The target is a DUF982 domain-containing protein from Cereibacter changlensis: MAESSVGGSMVWSRLDWHTPVFLNLPGAADPEPILAVDEASEFLANRWPAEKTAVYWEAANLCRRCIHGQVGPLEARDALVAAAEEAGIHMAA

The starting design is a 94-residue minibinder: SAEERQLAADKRLLRELRAFVKEAKDRLRTKKATVARLRKMKSPRAKRKAKRQKRKFKTNKKLVKKNIRRVLRMVKDPKIRKEVRKLLRQVKAV

Predicted complex (target, then binder):
Amino acid sequence: MAESSVGGSMVWSRLDWHTPVFLNLPGAADPEPILAVDEASEFLANRWPAEKTAVYWEAANLCRRCIHGQVGPLEARDALVAAAEEAGIHMAA
Amino acid sequence: SAEERQLAADKRLLRELRAFVKEAKDRLRTKKATVARLRKMKSPRAKRKAKRQKRKFKTNKKLVKKNIRRVLRMVKDPKIRKEVRKLLRQVKAV
């Protein structure tokens, strides 16, 4: 019975990012904050404002795979950032 | 001996709890700042996100405190219990 009982994973959703991704969208007064992989997946699917390039599809794929437990949330976050940088909408921290 | 094993377990729990609380304070502070930033935005979407993130902040903070209290119930050594209570106060202040 020497297991850690502090339970960090029990507090935090696996899909939530510690640090948000902020996106500068055309016509928007404020940057769009993306705070989790499920939000990223919804944004990529429904509100993406640019061409759907190979980098875009990789981000969409990694977000989907992350939701299904196949890749880590930081991989999905990095893929979103890469797509956003290619599209010119990423707000650097 | 059993006493030595218990003290070692208490020390391990404190070490793990300190690491957990350090990360938890950082994440709670970041979420609190994110909520504040979202509340300053004009869009209805940002305001809805602010409300959702505030609820998550409250829930996460409650769960962090619950985990610290659970560790406090497991720790026997008085000096280590005092350190655990100190960590609880730090989280309450966030």
């Amino acid at each position: 019975m020497a297991e850690s009982s502090v339970g960090g994973s029990m507090v935090w959703s696996r899909l939530d990012w510690h640090t948000p991704v902020f996106l500068n969208l055309p016509g928007a007064a404020d940057p769009e904050p993306i705070l989790a992989v499920d939000e990223a997946s919804e944004f990529l699917a429904n509100r993406w404002p640019a061409e759907k390039t190979a980098v875009y599809w990789e981000a969409a794929n990694l977000c989907r795979r992350c939701i299904h437990g196949q890749v880590g949330p930081l991989e999905a976050r990095d893929a979103l950032v890469a797509a956003a940088e290619e599209a010119g909408i990423h707000m650097a921290a | 001996s059993a006493e030595e094993r218990q003290l070692a377990a208490d020390k391990r729990l404190l070490r793990e709890l300190r690491a957990f609380v350090k990360e938890a304070k950082d994440r709670l502070r970041t979420k609190k700042a994110t909520v504040a930033r979202l509340r300053k935005m004009k869009s209805p979407r940002a305001k809805r996100k602010a409300k959702r993130q505030k609820r998550k902040f409250k829930t996460n903070k409650k769960l962090v405190k619950k985990n610290i209290r659970r560790v406090l119930r497991m720790v026997k050594d008085p000096k280590i219990r005092k350190e655990v209570r100190k960590l609880l106060r730090q989280v309450k202040a966030v």

The site includes the target's N-terminal stretch around Val6, Val11 and Trp12, a strand surface bearing Phe22, Pro33 and neighbouring Leu35, and the acidic residues Asp16, Glu32 and Glu39. The binder meets it with two helices and their connecting loop. All structures and changes in binding here are computed, and none has been measured. Each variant is built on the incumbent, the best design so far, and its edits are kept only if it takes that place.

## Position 49

The binder's Lys49, on helix 2, forms salt bridges with target Glu32 and Glu39, hydrogen-bonds to the Pro33 backbone and touches Leu35. What does K49R do?

Predicted affinity decreases sharply. Arginine keeps the polar contacts but leaves Leu35, and the binder's links to target Asp30 and Asp16 disappear. Accommodating the broader guanidinium group may shift the whole binder.

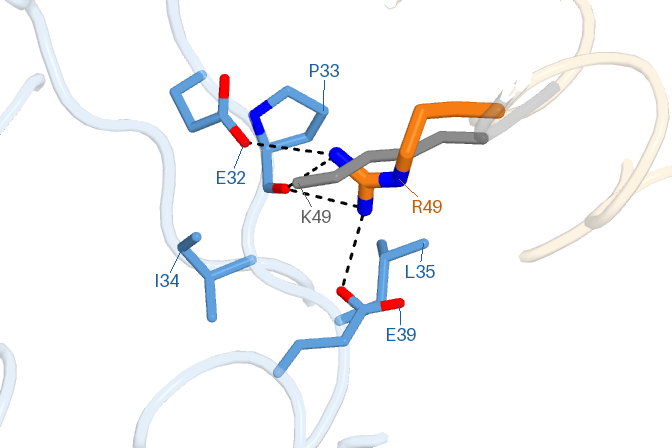
K49R, with the old side chain gray, the new one orange, and target residues including Glu32, Pro33 and Glu39 blue. Only one of the repeated predictions is pictured each time, with dashes for its possible hydrogen bonds; the description keeps to bonds found in a majority of the models.

## Position 45

Binder Arg45, on helix 2, lies against target Arg47 despite their like charges. How does R45K fare?

It is predicted to weaken binding. Lysine stays near Arg47 without resting against it, and the salt bridge to target Asp16 is lost. Flat guanidinium groups can stack, so lysine may keep the repulsion without the compensation.

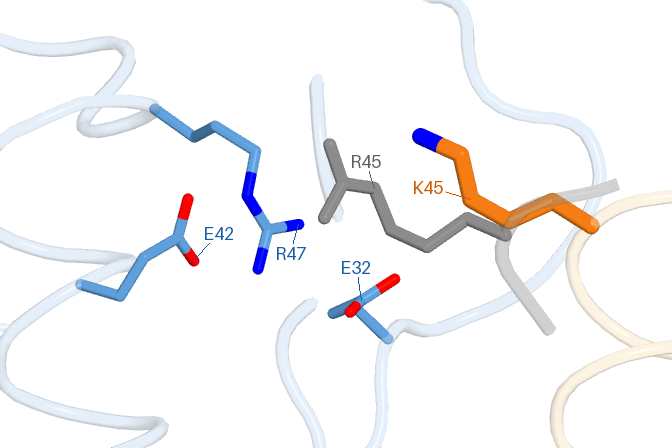
R45K beside target Glu32, Glu42 and Arg47.

## Positions 42 and 60

The binder's loop residue Lys42 hydrogen-bonds through its backbone to target Asp30, while Asn60 on helix 2 touches target Trp12. What follows from K42Y+N60V?

The predicted effect is negative. Tyr42 retains the backbone bond, but Val60 only grazes target Val11 and Trp12, and binder Val64 loses both. Branched valine may fit poorly here, though the two edits cannot be separated.

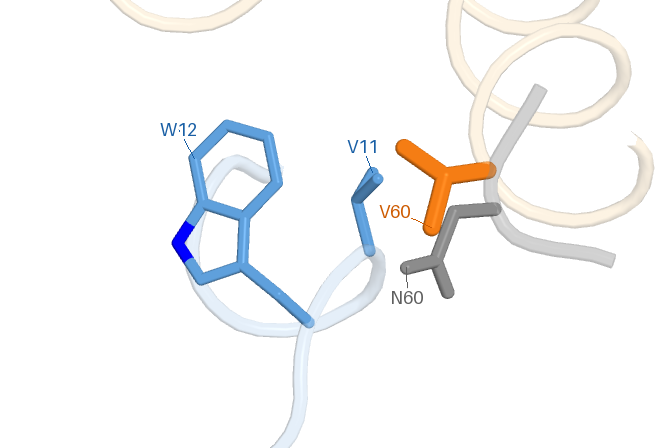
N60V with target Val11 and Trp12.

## Positions 24 and 37

On binder helix 1, Ala24 touches target Trp12 and Arg37 lies along target Phe22. What happens with A24R+R37H?

This variant is expected to be a much weaker binder. His37 still meets Phe22, but Arg24 contacts target Met10 instead of Trp12, and binder Phe20 and Leu63 lose target Val11. The long arginine may rearrange this patch, although histidine could share the blame.

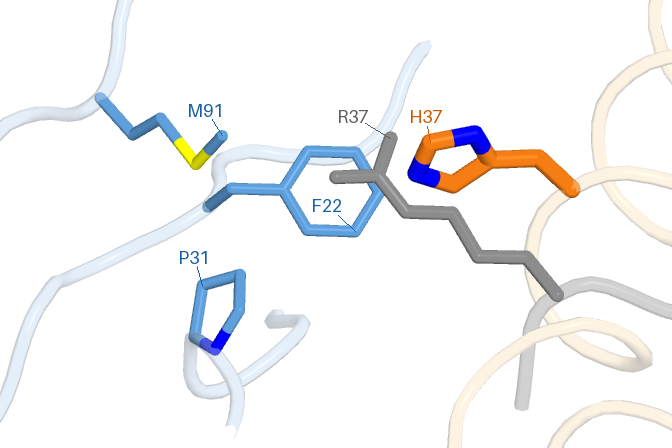
R37H near target Phe22, Pro31 and Met91.

## Position 63

Leu63, on binder helix 2, rests against target Val11. Which way does the polar edit L63Q move things?

It is predicted to boost binding, and the variant becomes the incumbent. Gln63 still touches Val11, so the contacts do not explain the gain. An amide might suit a partly exposed position better than leucine.

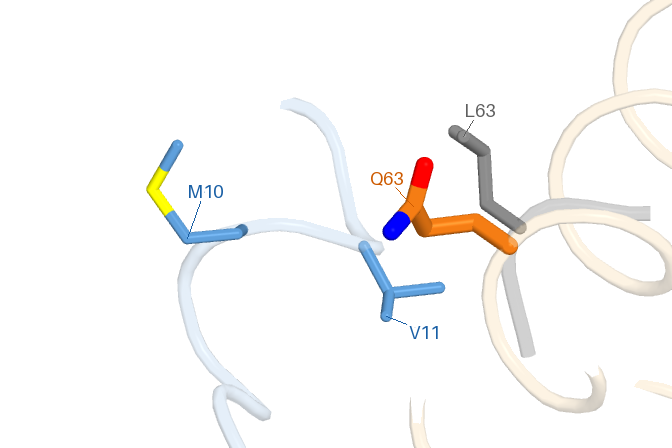
L63Q beside target Met10 and Val11.

## Positions 16 and 45

In this incumbent, Glu16 on helix 1 brushes target Ser5 and Val6, while binder Arg45 touches target Arg47 and pairs with Glu42. What about E16D+R45K?

Predicted affinity decreases. Asp16 only skims Val6, and Lys45 trades Glu42 for target Glu32 while remaining near Arg47's charge. Lost packing against Arg47 would fit the earlier R45K result, but the shorter aspartate may also contribute.

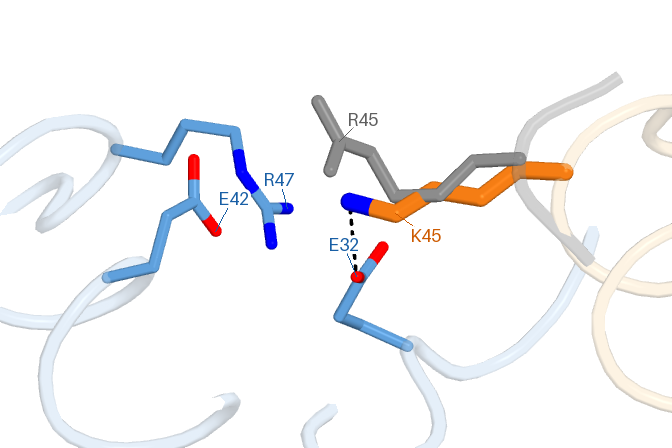
R45K among target Glu32, Glu42 and Arg47.

## Positions 31 and 74

Binder Lys31, on helix 1, scarcely reaches target Asp16, and Met74 on helix 2 has no consistent partner. Does K31M+M74R matter?

The pair is predicted to strengthen binding, and both edits join L63Q in the incumbent. Met31 lightly touches target Trp12, Arg74 brushes target Ser5, and binder Lys49 leaves target Leu35. Such faint contacts neither explain the gain nor show which edit supplies it.

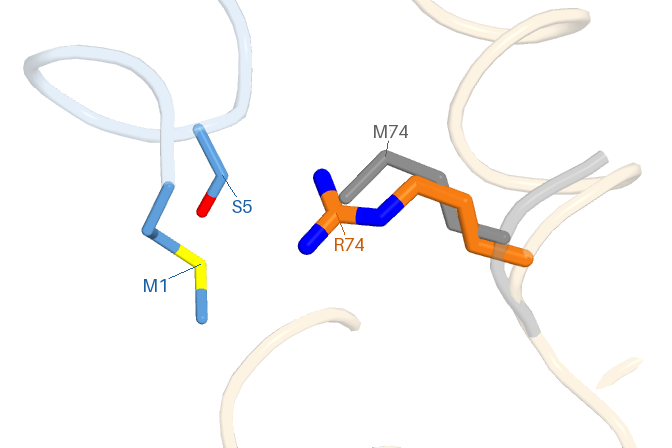
M74R with target Met1 and Ser5.

## Positions 16 and 56

Binder Glu16 now hydrogen-bonds to target Ser5, and Lys56 on helix 2 forms a salt bridge with target Asp16. Where does E16R+K56G lead?

It is predicted to diminish binding greatly. Arg16 lies against target Glu3 instead, and Gly56 makes no lasting contact. Both polar links are gone, and glycine may also loosen the helix; any of these could contribute.

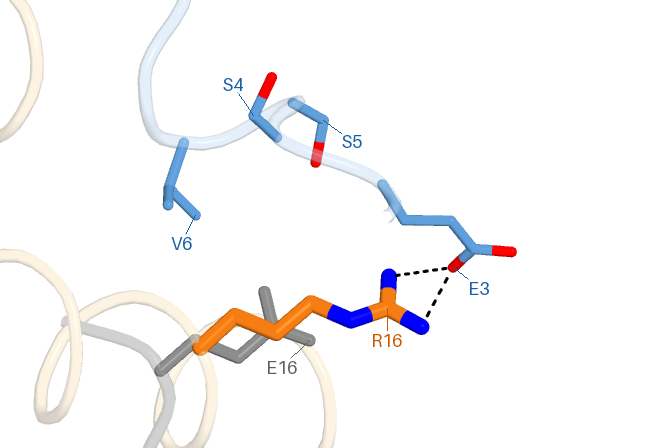
E16R near target Glu3, Ser5 and Val6.

## Position 24

Binder Ala24 is only just in contact with target Trp12 in this incumbent. What does the longer side chain of A24K bring?

A weaker binder is expected. Lys24 does settle against Trp12, and other contacts appear, but binder Phe20 loses target Val11 and binder Thr30 loses target His18. Phe20 also suffers in the Arg24 variant, suggesting that long, charged residues here displace their neighbours.

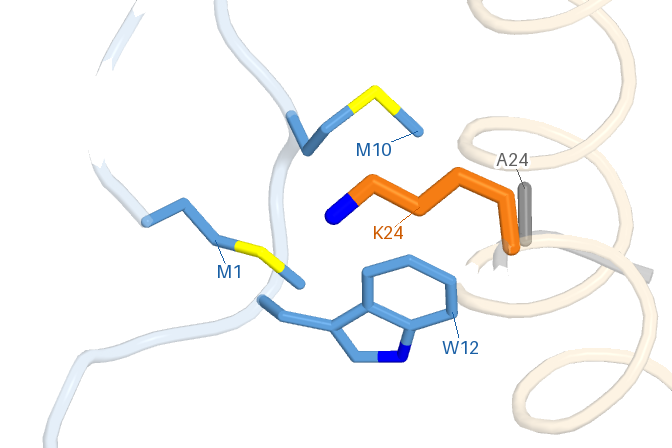
A24K with target Met1, Met10 and Trp12.

## Position 38

Leu38, on binder helix 1, sits against target Pro33. How is the aromatic ring of L38F received?

The predicted effect is strongly negative. Phe38 reaches target Phe22 and Leu35 as well as Pro33, yet binder Thr34, Met41 and Lys49 each lose a packing contact. The ring probably wedges apart surfaces that leucine allows to meet.

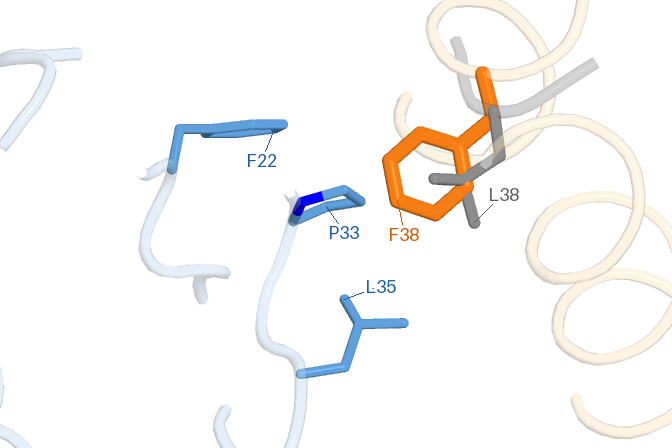
L38F against target Phe22, Pro33 and Leu35.

## Positions 27 and 65

Binder Arg27, on helix 1, lies across target Trp12 and His18, whereas Lys65 on helix 2 has no regular target contact. What comes of R27K+K65I?

Together they are predicted to weaken binding. Lys27 keeps both partners, Ile65 finds none, and binder Gln53 leaves target Leu35. Arginine's flat end may suit aromatic rings better, but an indirect effect of isoleucine remains possible.

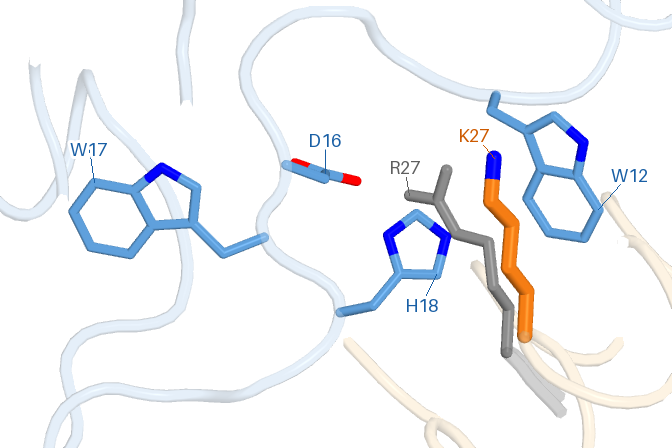
R27K beside target Trp12, Asp16 and His18.

## Position 64

Val64, on binder helix 2, touches target Val11 and Trp12. What difference does one extra carbon make in V64I?

Predicted affinity decreases. Ile64 holds the same partners, but Trp12 exchanges binder Leu28 and Asn60 for Glu23 and Ala24. Even this small addition seems to alter how the helices sit around the tryptophan.

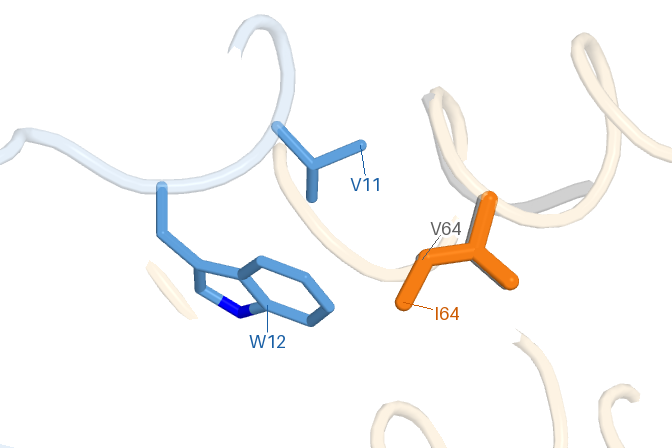
V64I with target Val11 and Trp12.

## Position 49 again

Binder Lys49 still links target Glu32, Glu39 and the Pro33 backbone, though it lies near positively charged target Arg47. How does the neutral edit K49N compare?

It is expected to give a far weaker binder. Asn49 merely touches Pro33, without the salt bridges or hydrogen bond. Binder Arg45 picks up Glu32, apparently too little compensation. Taken with K49R, this suggests that lysine's charge, reach and slimness all matter.

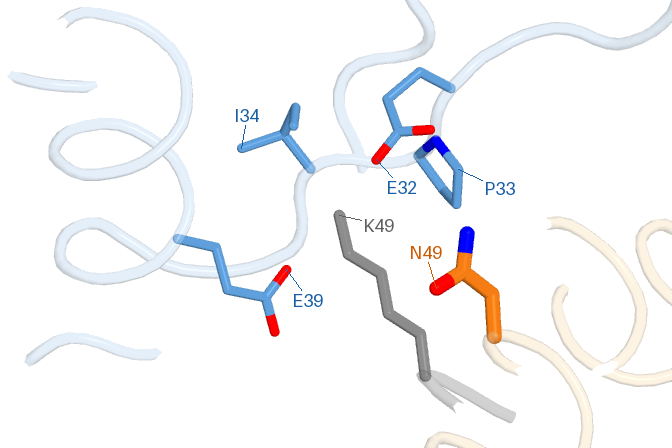
K49N near target Glu32, Pro33 and Glu39.

## Position 60

Binder Asn60 now nestles against both Val11 and Trp12 of the target. What is the effect of N60E?

Predicted affinity decreases steeply. Glu60 hardly meets either residue, binder Phe20 and Val64 lose Val11, and binder Leu28 loses Trp12. A carboxylate is costly to bury, which may unsettle this nonpolar patch.

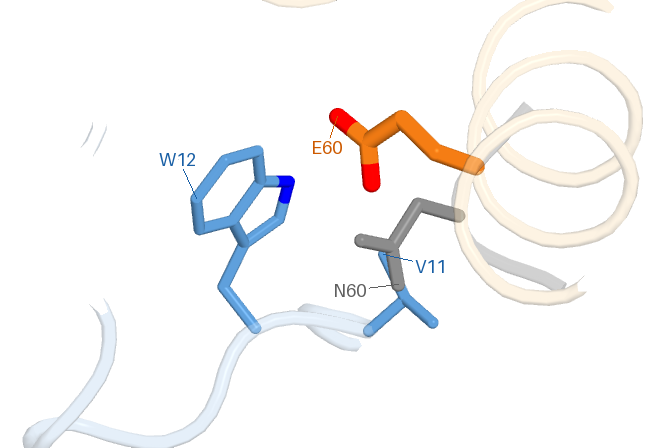
N60E beside target Val11 and Trp12.

## Positions 17 and 52

Leu17, on binder helix 1, covers target Val6, and Arg52 on helix 2 forms a salt bridge with target Glu39. How does L17G+R52Y turn out?

The combination is predicted to diminish binding. Gly17 retains only a glancing contact with Val6, and Tyr52 has no stable partner. Lost hydrophobic cover and lost charge pairing are both plausible causes.

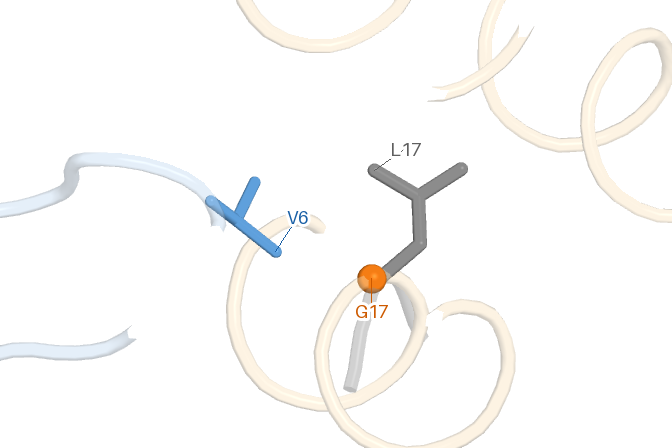
L17G with target Val6.

## Position 56

Binder Lys56 pairs with target Asp16. What happens when K56R presents the same charge in another shape?

The predicted effect is negative. Arg56 keeps the salt bridge and adds close contact with Asp16, while binder Ala24 settles against target Trp12. These contacts offer no explanation for the decline.

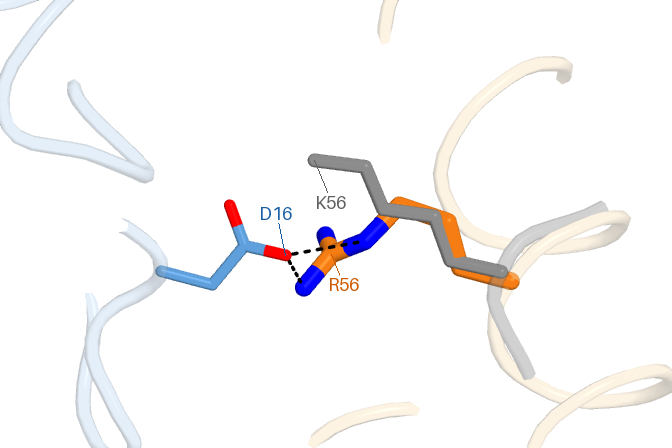
K56R facing target Asp16.

## Position 53

Gln53, on binder helix 2, lies against target Leu35. What does Q53L do there?

It is predicted to strengthen binding and is carried forward. Leu53 keeps the contact, probably giving Leu35 a better nonpolar partner. Binder Arg37 gains a hydrogen bond to the target's Ala93 backbone, while binder Lys49 regains Leu35 and gives up its salt bridge to target Glu32.

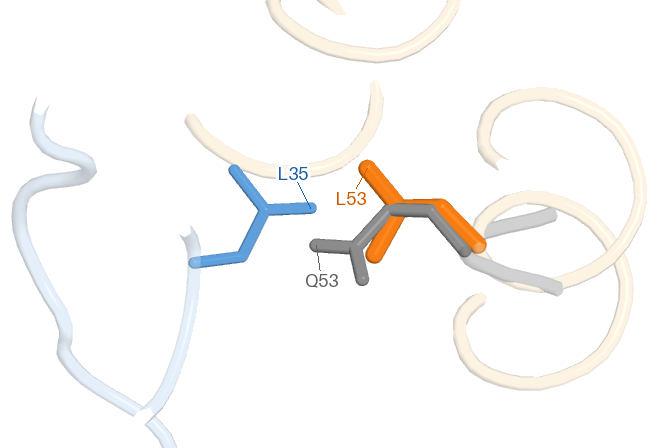
Q53L against target Leu35.

## What the predictions favor

The best design overall carries K31M+Q53L+L63Q+M74R. Its interface is modelled with confidence, and it is expected to be a much stronger binder than the starting design.

Its sequence is: SAEERQLAADKRLLRELRAFVKEAKDRLRTMKATVARLRKMKSPRAKRKAKRLKRKFKTNKKQVKKNIRRVLRRVKDPKIRKEVRKLLRQVKAV

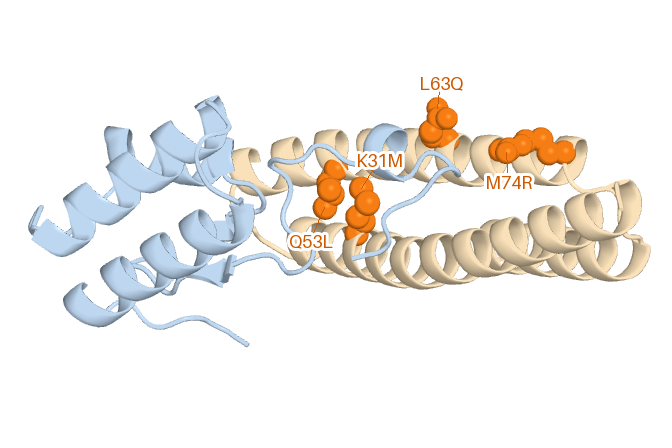
The final complex, with the target pale blue, the binder pale orange and the side chains changed by K31M+Q53L+L63Q+M74R as orange spheres.

Around the target's Val6, Val11 and Trp12, the predictions favor closely fitted cover from binder Leu17, Phe20, Leu28, Val64 and Val71, with Arg27 across the aromatic rings and a small alanine at 24. Neutral amides suit binder positions 60 and 63, while binder Asn67 and Glu16 supply hydrogen bonds.

On the target's Phe22, Pro33 and Leu35 surface, they favor leucines at binder positions 38 and 53, supported by Arg37 and Met41. Among the charges, they favor binder Lys49 for target Glu39 and the Pro33 backbone, binder Lys56 for target Asp16, and binder Arg45 against target Arg47.

They disfavor added bulk at binder positions 24, 38 and 64, an acid at 60, and exchanges between lysine and arginine at 45, 49 and 56. Glycine at 17 or 56 is also suspect, though each appears only alongside another edit. Against this target, predicted affinity seems to depend more on a side chain preserving its neighbours' fit than on how much of the target it touches.